Mutating a nanobody against 3-hydroxyacyl-CoA dehydrogenase

The target is 3-hydroxyacyl-CoA dehydrogenase, an enzyme of fatty acid breakdown, here from a protostome animal and possibly represented by just one domain.

Target sequence: MIFSDTPGFIVNRLLVPYLLEAVRMIERGDATAEDIDTAMKLGAGYPMGPIELLDYVGLDTSKYIVDGWKKRYPNEPSFKTSELLNKIVSEGKLGKKTGAGFYNYKK

The binder is a nanobody of 126 residues, numbered sequentially along its chain rather than by an antibody scheme.

Starting binder: QVQLVESGGGSVQAGGSLRLSCAASGNTRNVFAYGWFRQAPGKEREGVAALSLIPDKAYYADSVKGRFTVSLDNAKNTVYLQMNSLKPEDTALYYCAASDVILLANPLNPRWYNYWGQGTQVTVSA

Co-folded model of the target and the binder:
């Protein structure tokens, strides 16, 4: 990963920790996936909430991205992996592309 | 790292067609947009067409809408730009680019692309 001061690096450098913290909120029981996505879209004007974005990216791809950032920055707490994300991936629930991720898309 | 190799450029008379190809290799799993950009002598590089993969959507500069089509062959990791009804003002060096930006609001802006090919020349005679 080339980087450190390009606009694209800056977006991902901020976005990856934000996505992980949204997952951690679910893990802690702070909020549901639906409430988090609604709050970010309506409250902050995001075009897509963080949990639905993870499902669109694909949770296997999301985990791959997170693991890469953790490898590059092993001492940064903001890139700590999520047990919930790992569990959903291990169950084969990879997001919209498989019909289920954090949300259920089958119907 | 992602490597991009363009091909298919050349000379054609106005009204003609060309298809540009861009073979992507390396760590393409992290690519969330492909873009075609062009630069004419003395001008800034400008976005021509882009394909966002999340959601899967094509974007076109106003000057090429209806004439150009961008597409991706996932099996070959190859991005295409079909250019029809070519005009002399389409003459430029055309670049393929890729972006690893997860949430990208403006895929036609070159500032968001961090992987670039070497370019392929397109020349359209009057």
């Amino acid at each position: 990963m080339i980087f450190s001061d390009t606009p694209g690096f800056i977006v991902n450098r901020l976005l990856v920790p934000y996505l992980l913290e949204a997952v951690r909120m679910i893990e802690r029981g702070d909020a549901t996936a639906e409430d988090i996505d609604t709050a970010m879209k309506l409250g902050a004007g995001y075009p897509m909430g963080p949990i639905e974005l993870l499902d669109y990216v694909g949770l296997d791809t999301s985990k791959y991205i997170v693991d890469g950032w953790k490898k590059r920055y092993p001492n940064e707490p903001s890139f700590k992996t999520s047990e919930l994300l790992n569990k959903i991936v291990s169950e084969g629930k990879l997001g919209k592309k498989t019909g289920a991720g954090f949300y259920n898309y089958k119907k | 790292q992602v490597q991009l190799v363009e091909s298919g450029g050349g000379s054609v008379q106005a009204g003609g067609s060309l298809r540009l190809s861009c073979a992507a290799s390396g760590n393409t799993r992290n690519v969330f947009a492909y873009g075609w950009f062009r630069q004419a002598p003395g001008k800034e590089r400008e976005g021509v067409a882009a394909l966002s993969l999340i959601p899967d959507k094509a974007y076109y500069a106003d000057s090429v809408k209806g004439r150009f089509t961008v597409s991706l062959d996932n099996a070959k990791n190859t991005v295409y730009l079909q250019m029809n009804s070519l005009k002399p003002e389409d003459t430029a060096l055309y670049y393929c680019a890729a972006s690893d930006v997860i949430l990208l609001a403006n895929p036609l802006n070159p500032r968001w692309y961090n992987y670039w090919g070497q370019g392929t020349q397109v020349t359209v005679s009057a």

The site on the target is mostly helical, with one stretch running from Pro7 to Leu19 and another from Leu53 to Ile65. Loops add Met1, Thr6, Tyr46, Pro47 and Met48. The nanobody meets this surface with its three binding loops, CDR1, CDR2 and CDR3.

Every structure and every verdict on binding here comes from computation, not experiment. Each round makes one mutation in the binder and compares the result with the template, meaning the best design so far.

Q: What does Ile102Val, in CDR3, do to the starting design?

A: Predicted affinity is lower. Ile102 hydrogen bonds through its backbone to target Asn12 and packs against target Asn12, Leu15, Leu53 and Ile65. The valine variant has no reliable pose, but a side chain one carbon shorter may fail to span this greasy patch. Ile102 stays.

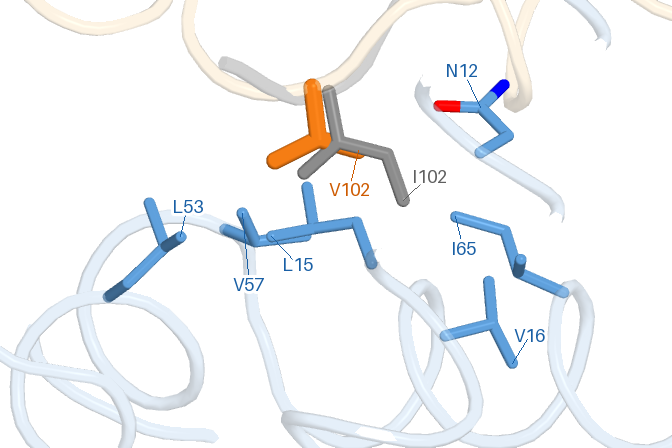
Ile102Val near target Asn12, Leu15, Leu53 and Ile65, with the old side chain gray, the new one orange and target residues blue. In every panel, a dashed line is a polar contact in that particular model; the text goes by what most predictions agree on, which may be fewer bonds.

Q: How does Val101Trp, one step back along CDR3, fare?

A: It is predicted to be strongly deleterious. Val101 lies against target Gly8 and Val11, and with tryptophan the model cannot settle on a pose. Glycine lets a partner come very close to a helix, which probably leaves no room for a double ring. The mutation is dropped.

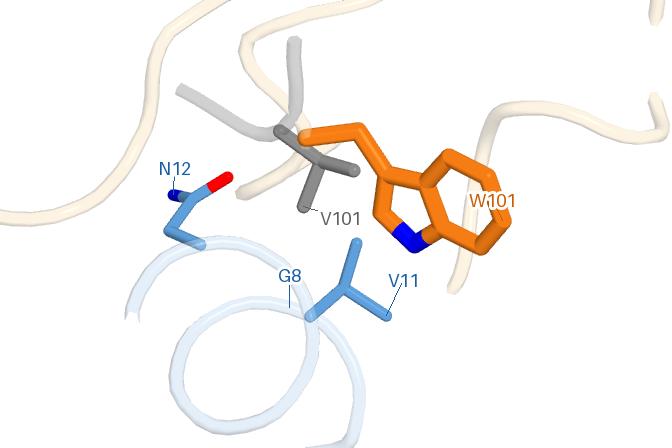
Val101Trp beside target Gly8, Val11 and Asn12.

Q: What follows from Arg29Phe in CDR1?

A: Predicted affinity falls. Arg29 rests on target Tyr64, and although phenylalanine could in principle stack on that ring, the variant cannot be placed with confidence. Arg29 remains.

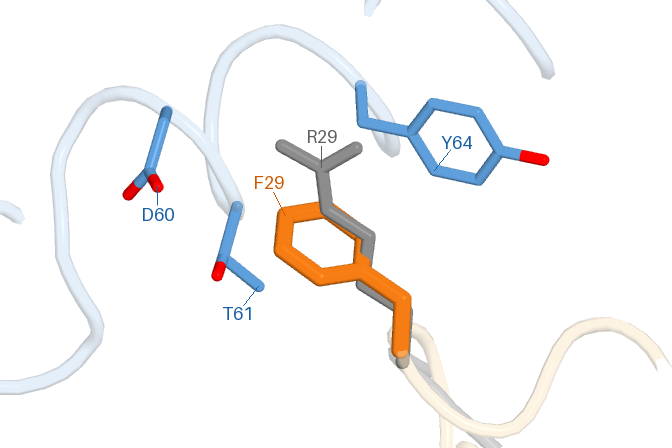
Arg29Phe beside target Asp60, Thr61 and Tyr64.

Q: And Arg29Ile?

A: This is predicted to be deleterious too. Isoleucine is shorter, branched and uncharged, and the packing of arginine on target Tyr64 gives way to an uncertain pose. The template is unchanged.

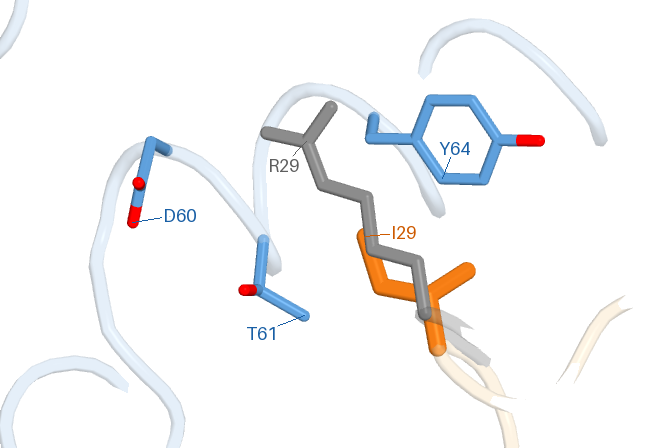
Arg29Ile with target Asp60, Thr61 and Tyr64.

Q: What happens with Ile102Tyr in CDR3?

A: Predicted affinity is lower, so isoleucine is kept. No dependable pose replaces its contacts with target Asn12, Leu15, Leu53 and Ile65. One possibility is that tyrosine's hydroxyl is poorly accommodated among these mostly nonpolar side chains.

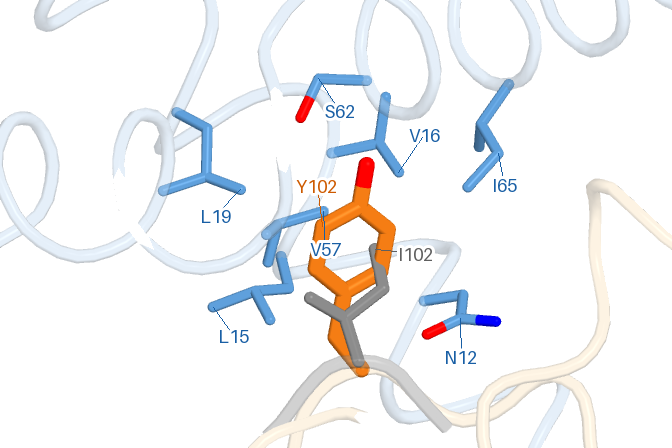
Ile102Tyr among target residues including Asn12, Leu15, Leu19 and Ile65.

Q: How does Arg29His, in CDR1, compare?

A: The prediction is again deleterious, and the mutation is discarded. Histidine is polar but lacks arginine's reach and dependable charge. With the pose in doubt, there is no telling whether the contact with target Tyr64 survives.

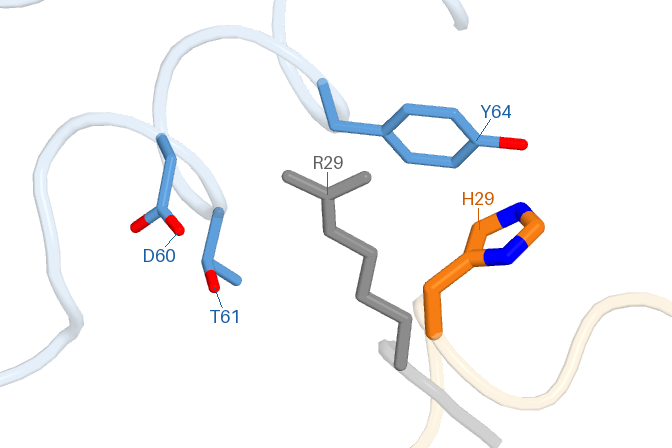
Arg29His near target Asp60, Thr61 and Tyr64.

Q: What is the effect of Leu103Phe in CDR3?

A: It is predicted to be neutral. Phenylalanine packs on target Pro47 as leucine does, while the binder's Ile102 loses touch with target Leu53. The ring seems to fit without offering a net gain, and Leu103 stays.

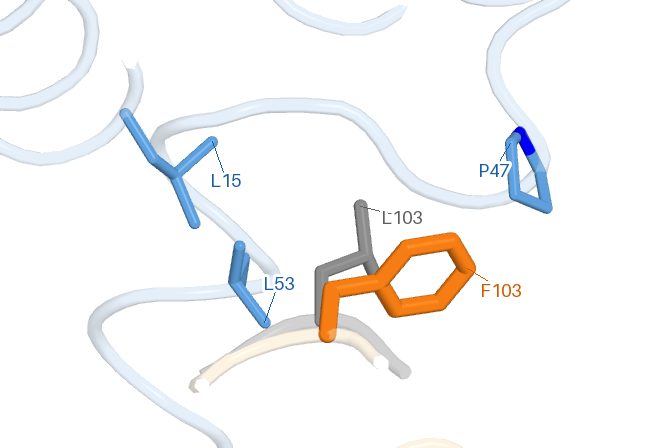
Leu103Phe beside target Leu15, Pro47 and Leu53.

Q: What about Trp112Phe, further along CDR3?

A: Predicted affinity is higher. Both side chains pack on target Pro7 and Val11, so the contacts alone do not explain the gain. The smaller ring may simply sit more comfortably on this nonpolar surface. Phe112 enters the template.

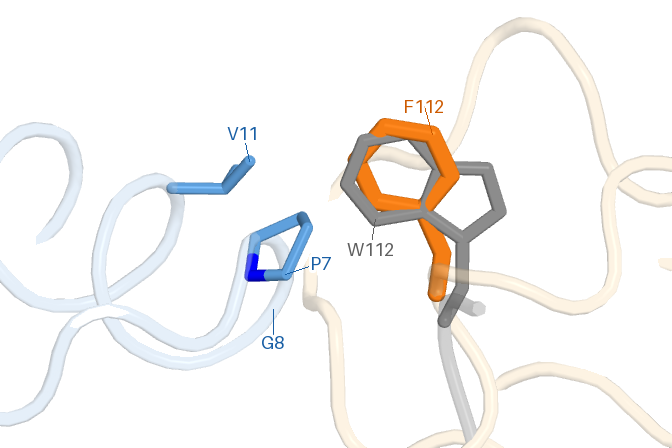
Trp112Phe against target Pro7, Gly8 and Val11.

Q: What does Arg29Asp, in CDR1, do to this template?

A: It is predicted to be deleterious. Aspartate gives up the packing on target Tyr64 and only grazes Thr61, and the binder's Phe112 loses contact with target Val11. A short acidic side chain is plausibly a poor neighbor for target Asp60. Arg29 is retained.

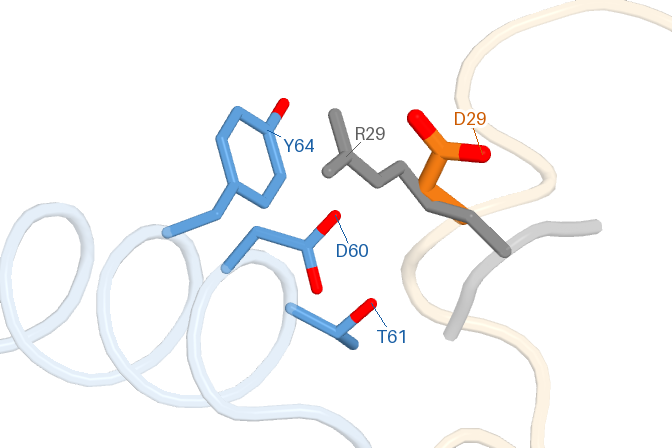
Arg29Asp near target Asp60, Thr61 and Tyr64.

Q: How does Asn114Asp, late in CDR3, turn out?

A: The mutation is predicted to be beneficial. Asparagine has no steady contact with the target, whereas aspartate hydrogen bonds to target Thr6 and packs against it. The two are nearly the same shape, so the gain likely comes from the carboxylate being a better hydrogen bond acceptor. The binder's Arg29 also picks up target Thr61. Asp114 is carried forward.

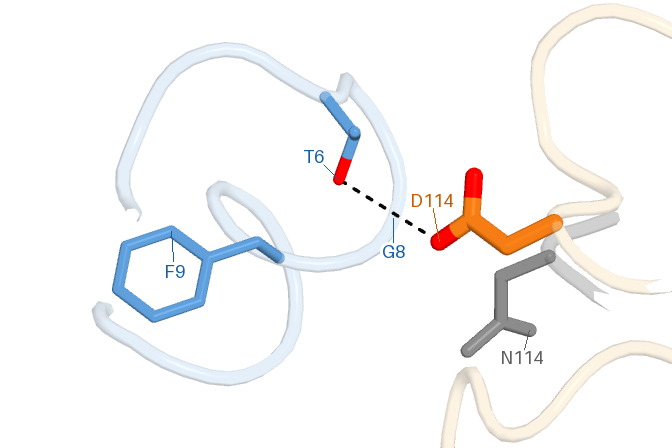
Asn114Asp beside target Thr6, Gly8 and Phe9.

Q: What does Arg29Ile do now that the template carries Trp112Phe/Asn114Asp?

A: This time predicted affinity is about the same. Arginine packs on target Thr61 and Tyr64, while isoleucine merely brushes them. Perhaps the revised CDR3 makes the binder less dependent on position 29, a reminder that a mutation's effect depends on its background. Arg29 stays.

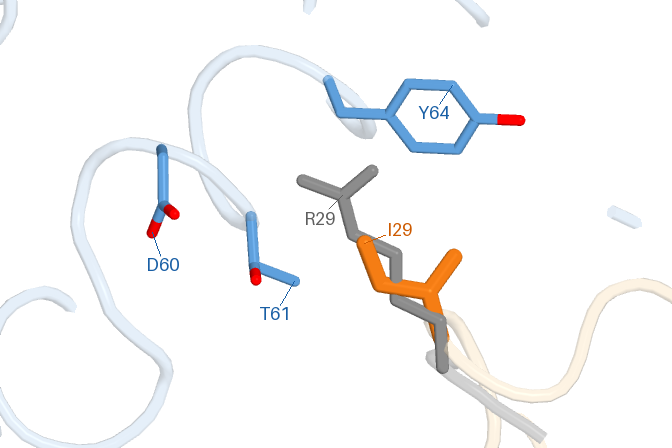
Arg29Ile on the updated template, near target Asp60, Thr61 and Tyr64.

Q: What comes of Leu103Ile in CDR3?

A: Predicted affinity is much lower, and the mutation is rejected. Leu103 packs on target Pro47 and Leu53 in this template, but its isomer yields no trustworthy pose. Isoleucine branches right next to the backbone, unlike leucine and the tolerated phenylalanine, and that may distort the loop or crowd the target.

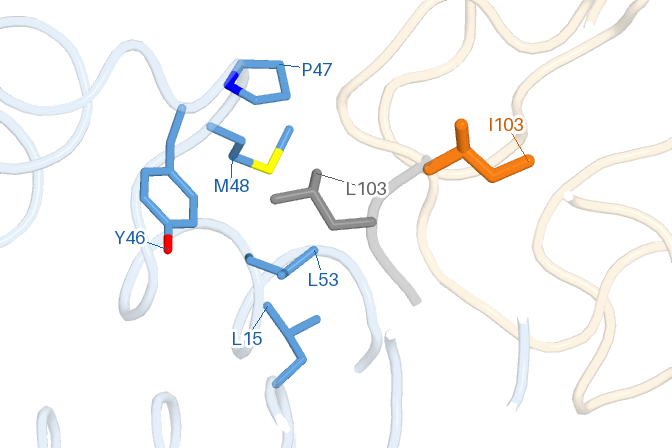
Leu103Ile laid onto the earlier design's pose, near target Leu15, Tyr46, Pro47, Met48 and Leu53.

Q: How does Asn30Phe, in CDR1, perform?

A: It is predicted to be beneficial. Asparagine lies on target Tyr64, whereas phenylalanine packs on target Met1. The binder's Asp100 gains contact with target Met1 and a hydrogen bond to the backbone of target Ile2, and its Asp114 also reaches Ile2, though Arg29 loses target Thr61. A nonpolar ring plausibly suits these surroundings better than a small amide, but contacts with a chain end, which is often mobile, deserve caution. Phe30 joins the template.

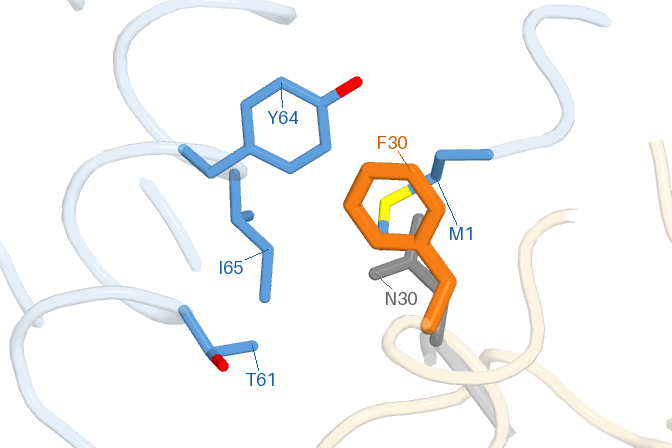
Asn30Phe among target Met1, Thr61, Tyr64 and Ile65.

Q: What does Ala105Leu do in CDR3?

A: Predicted affinity is essentially unchanged. Alanine makes no lasting contact, and leucine reaches target Pro47. The binder's Ile102 regains target Ile65, while Asp100 loses target Met1. An added contact need not bring a net benefit, and Ala105 is kept.

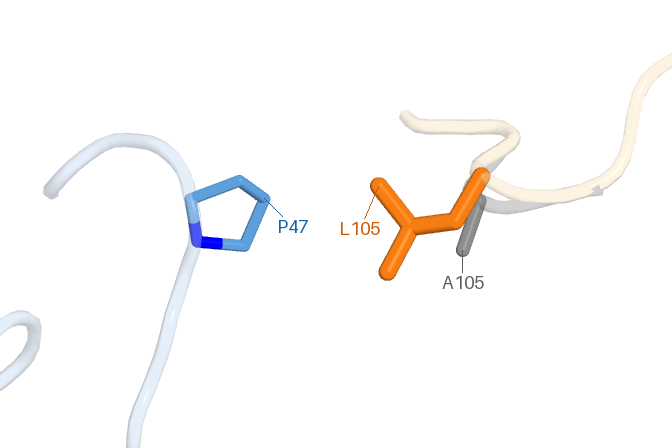
Ala105Leu beside target Pro47.

Q: And Ile54Val, in CDR2?

A: The prediction is neutral. Isoleucine packs on target Met48, Tyr56 and Val57, and valine keeps the last two while exchanging Met48 for Leu53. The binder's Phe30 and Asp100 also lose their contacts with the start of the target chain. Either branched hydrophobic residue appears to serve, and Ile54 remains.

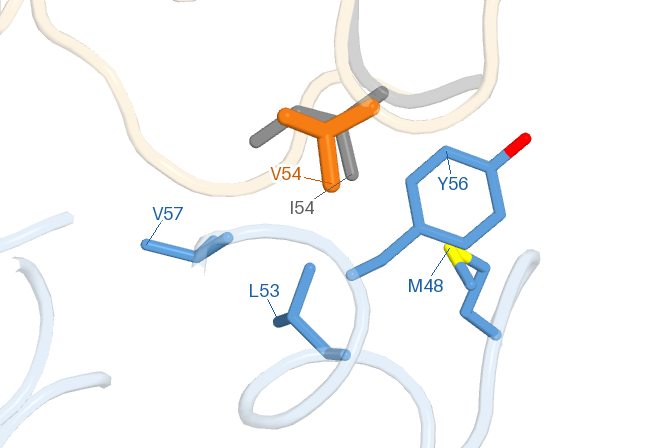
Ile54Val among target Met48, Leu53, Tyr56 and Val57.

Q: What is the result of Ile102Trp in CDR3?

A: It is predicted to be neutral. Tryptophan keeps the backbone hydrogen bond to target Asn12 and the packing on Leu15 and Leu53. It stops packing on Asn12 but extends to target Leu19, Leu54, Val57, Ser62 and Ile65. Elsewhere, the binder's Asp56 gains a backbone hydrogen bond to target Tyr56 and its Leu103 meets target Tyr46, while Asp100 loses target Met1.

The pocket can apparently take a large ring, so size alone is unlikely to explain the tyrosine result, although that came on an earlier template. The cost of fitting tryptophan may cancel its wider packing. Ile102 stays.

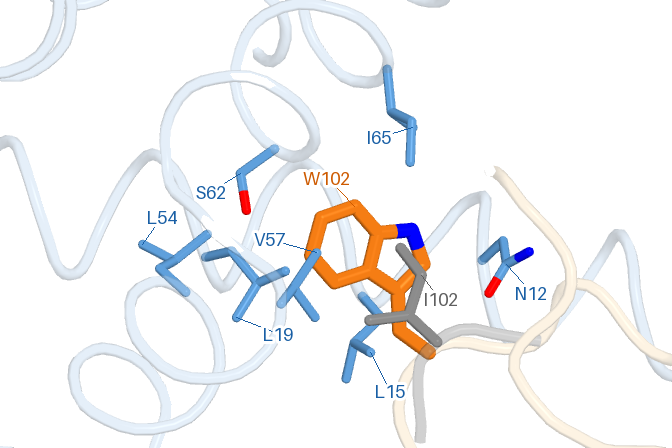
Ile102Trp among target residues including Asn12, Leu15, Leu19, Val57 and Ile65.

Q: What happens with Phe32Tyr in CDR1?

A: Predicted affinity drops sharply. Phe32 packs on target Val57 and Ile65, and adding one hydroxyl leaves the model without a convincing pose. That group may clash, or be buried with no hydrogen bond partner. Phe32 is retained.

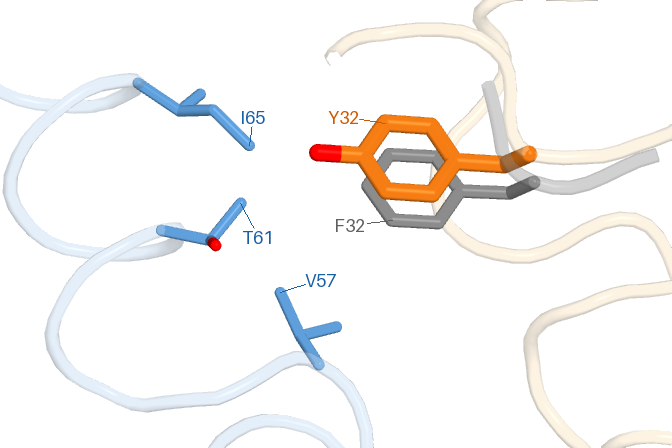
Phe32Tyr beside target Val57, Thr61 and Ile65.

Q: What does Asn106Gln, in CDR3, bring?

A: Predicted affinity is higher. Neither residue makes steady contact with the target. The binder's Ile102 regains target Ile65, while its Pro55 loses target Met48 and Asp100 loses target Met1 and Ile2. These shifts do not clearly account for the gain, which may arise indirectly through the shape of the loop. Gln106 goes into the template.

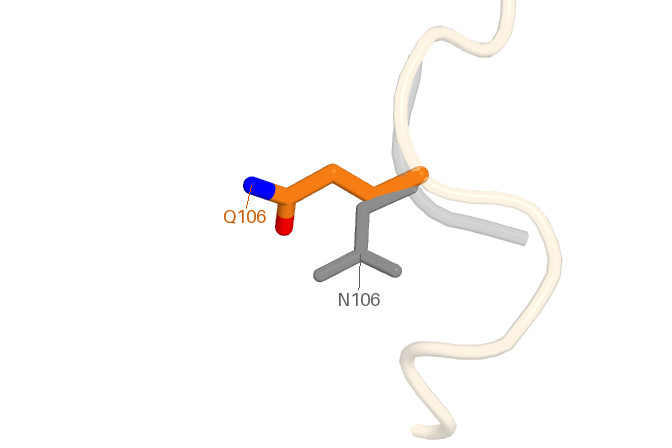
Asn106Gln, with no target residue close enough to be drawn.

Q: How does Phe112Asp, in CDR3, fare?

A: It is predicted to be strongly deleterious. Aspartate still touches target Pro7 and adds a hydrogen bond to the backbone of Gly8, but it loses Val11. The binder's Ile102 stops packing on target Asn12 and Ile65, and Pro55 leaves target Tyr56. New contacts from the binder's Ile54 to target Leu53 and from Leu103 to target Leu15 do not compensate. Replacing a ring with a charge on this nonpolar patch probably costs more than one hydrogen bond repays. Phe112 stays.

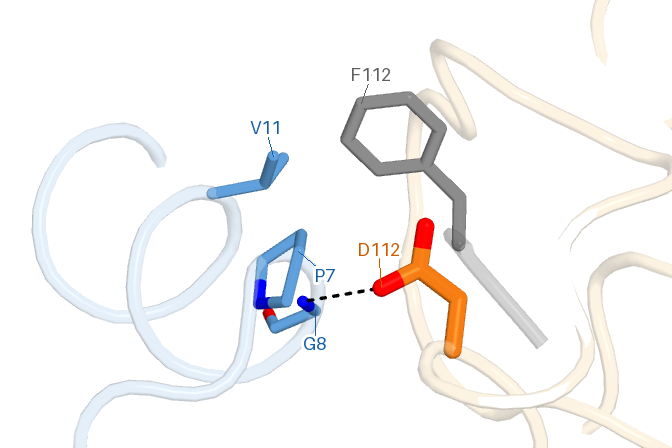
Phe112Asp against target Pro7, Gly8 and Val11.

The best design overall is Asn30Phe/Asn106Gln/Trp112Phe/Asn114Asp. Its predicted affinity is much higher than that of the starting design, and its interface is modelled with confidence.

Final binder: QVQLVESGGGSVQAGGSLRLSCAASGNTRFVFAYGWFRQAPGKEREGVAALSLIPDKAYYADSVKGRFTVSLDNAKNTVYLQMNSLKPEDTALYYCAASDVILLAQPLNPRFYDYWGQGTQVTVSA

In this model, the binder's Phe30 packs on target Tyr64 and Ile65 rather than Met1. Its Arg29 forms a salt bridge with target Asp60, hydrogen bonds to that residue's backbone and to Thr61, and packs on Thr61 and Tyr64. The binder's Pro55 and Arg111 rest on target Tyr56 and Pro7, respectively.

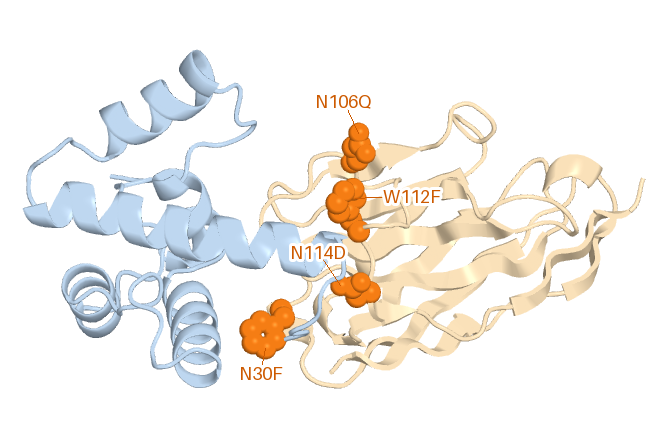
The final complex, with the target pale blue, the binder pale orange and side chains that differ from the start as orange spheres.

For this target, the predictions favor a closely fitted hydrophobic center with polar contacts at its edges. In CDR3, the backbone at binder positions 100 and 102 hydrogen bonds to target Asn12. Position 101 suits a small valine against target Gly8 and Val11, position 102 takes isoleucine or tryptophan toward target Leu15, Leu53 and Ile65, and position 103 takes leucine or phenylalanine on target Pro47. Phenylalanine is preferred at 112 over target Pro7 and Val11, aspartate at 114 beside target Thr6, and glutamine at 106 for reasons that remain unclear.

In CDR1, the models favor phenylalanine at 30 and 32, covering target Val57, Tyr64 and Ile65, and arginine at 29 near target Asp60, though isoleucine matches it in one background. In CDR2, isoleucine or valine at 54 suits target Tyr56 and Val57. The predictions argue most strongly against great bulk at 101, branching next to the backbone at 103, a hydroxyl on the ring at 32 and a negative charge at 112. They also disfavor valine or tyrosine at 102, and phenylalanine, histidine or aspartate at 29.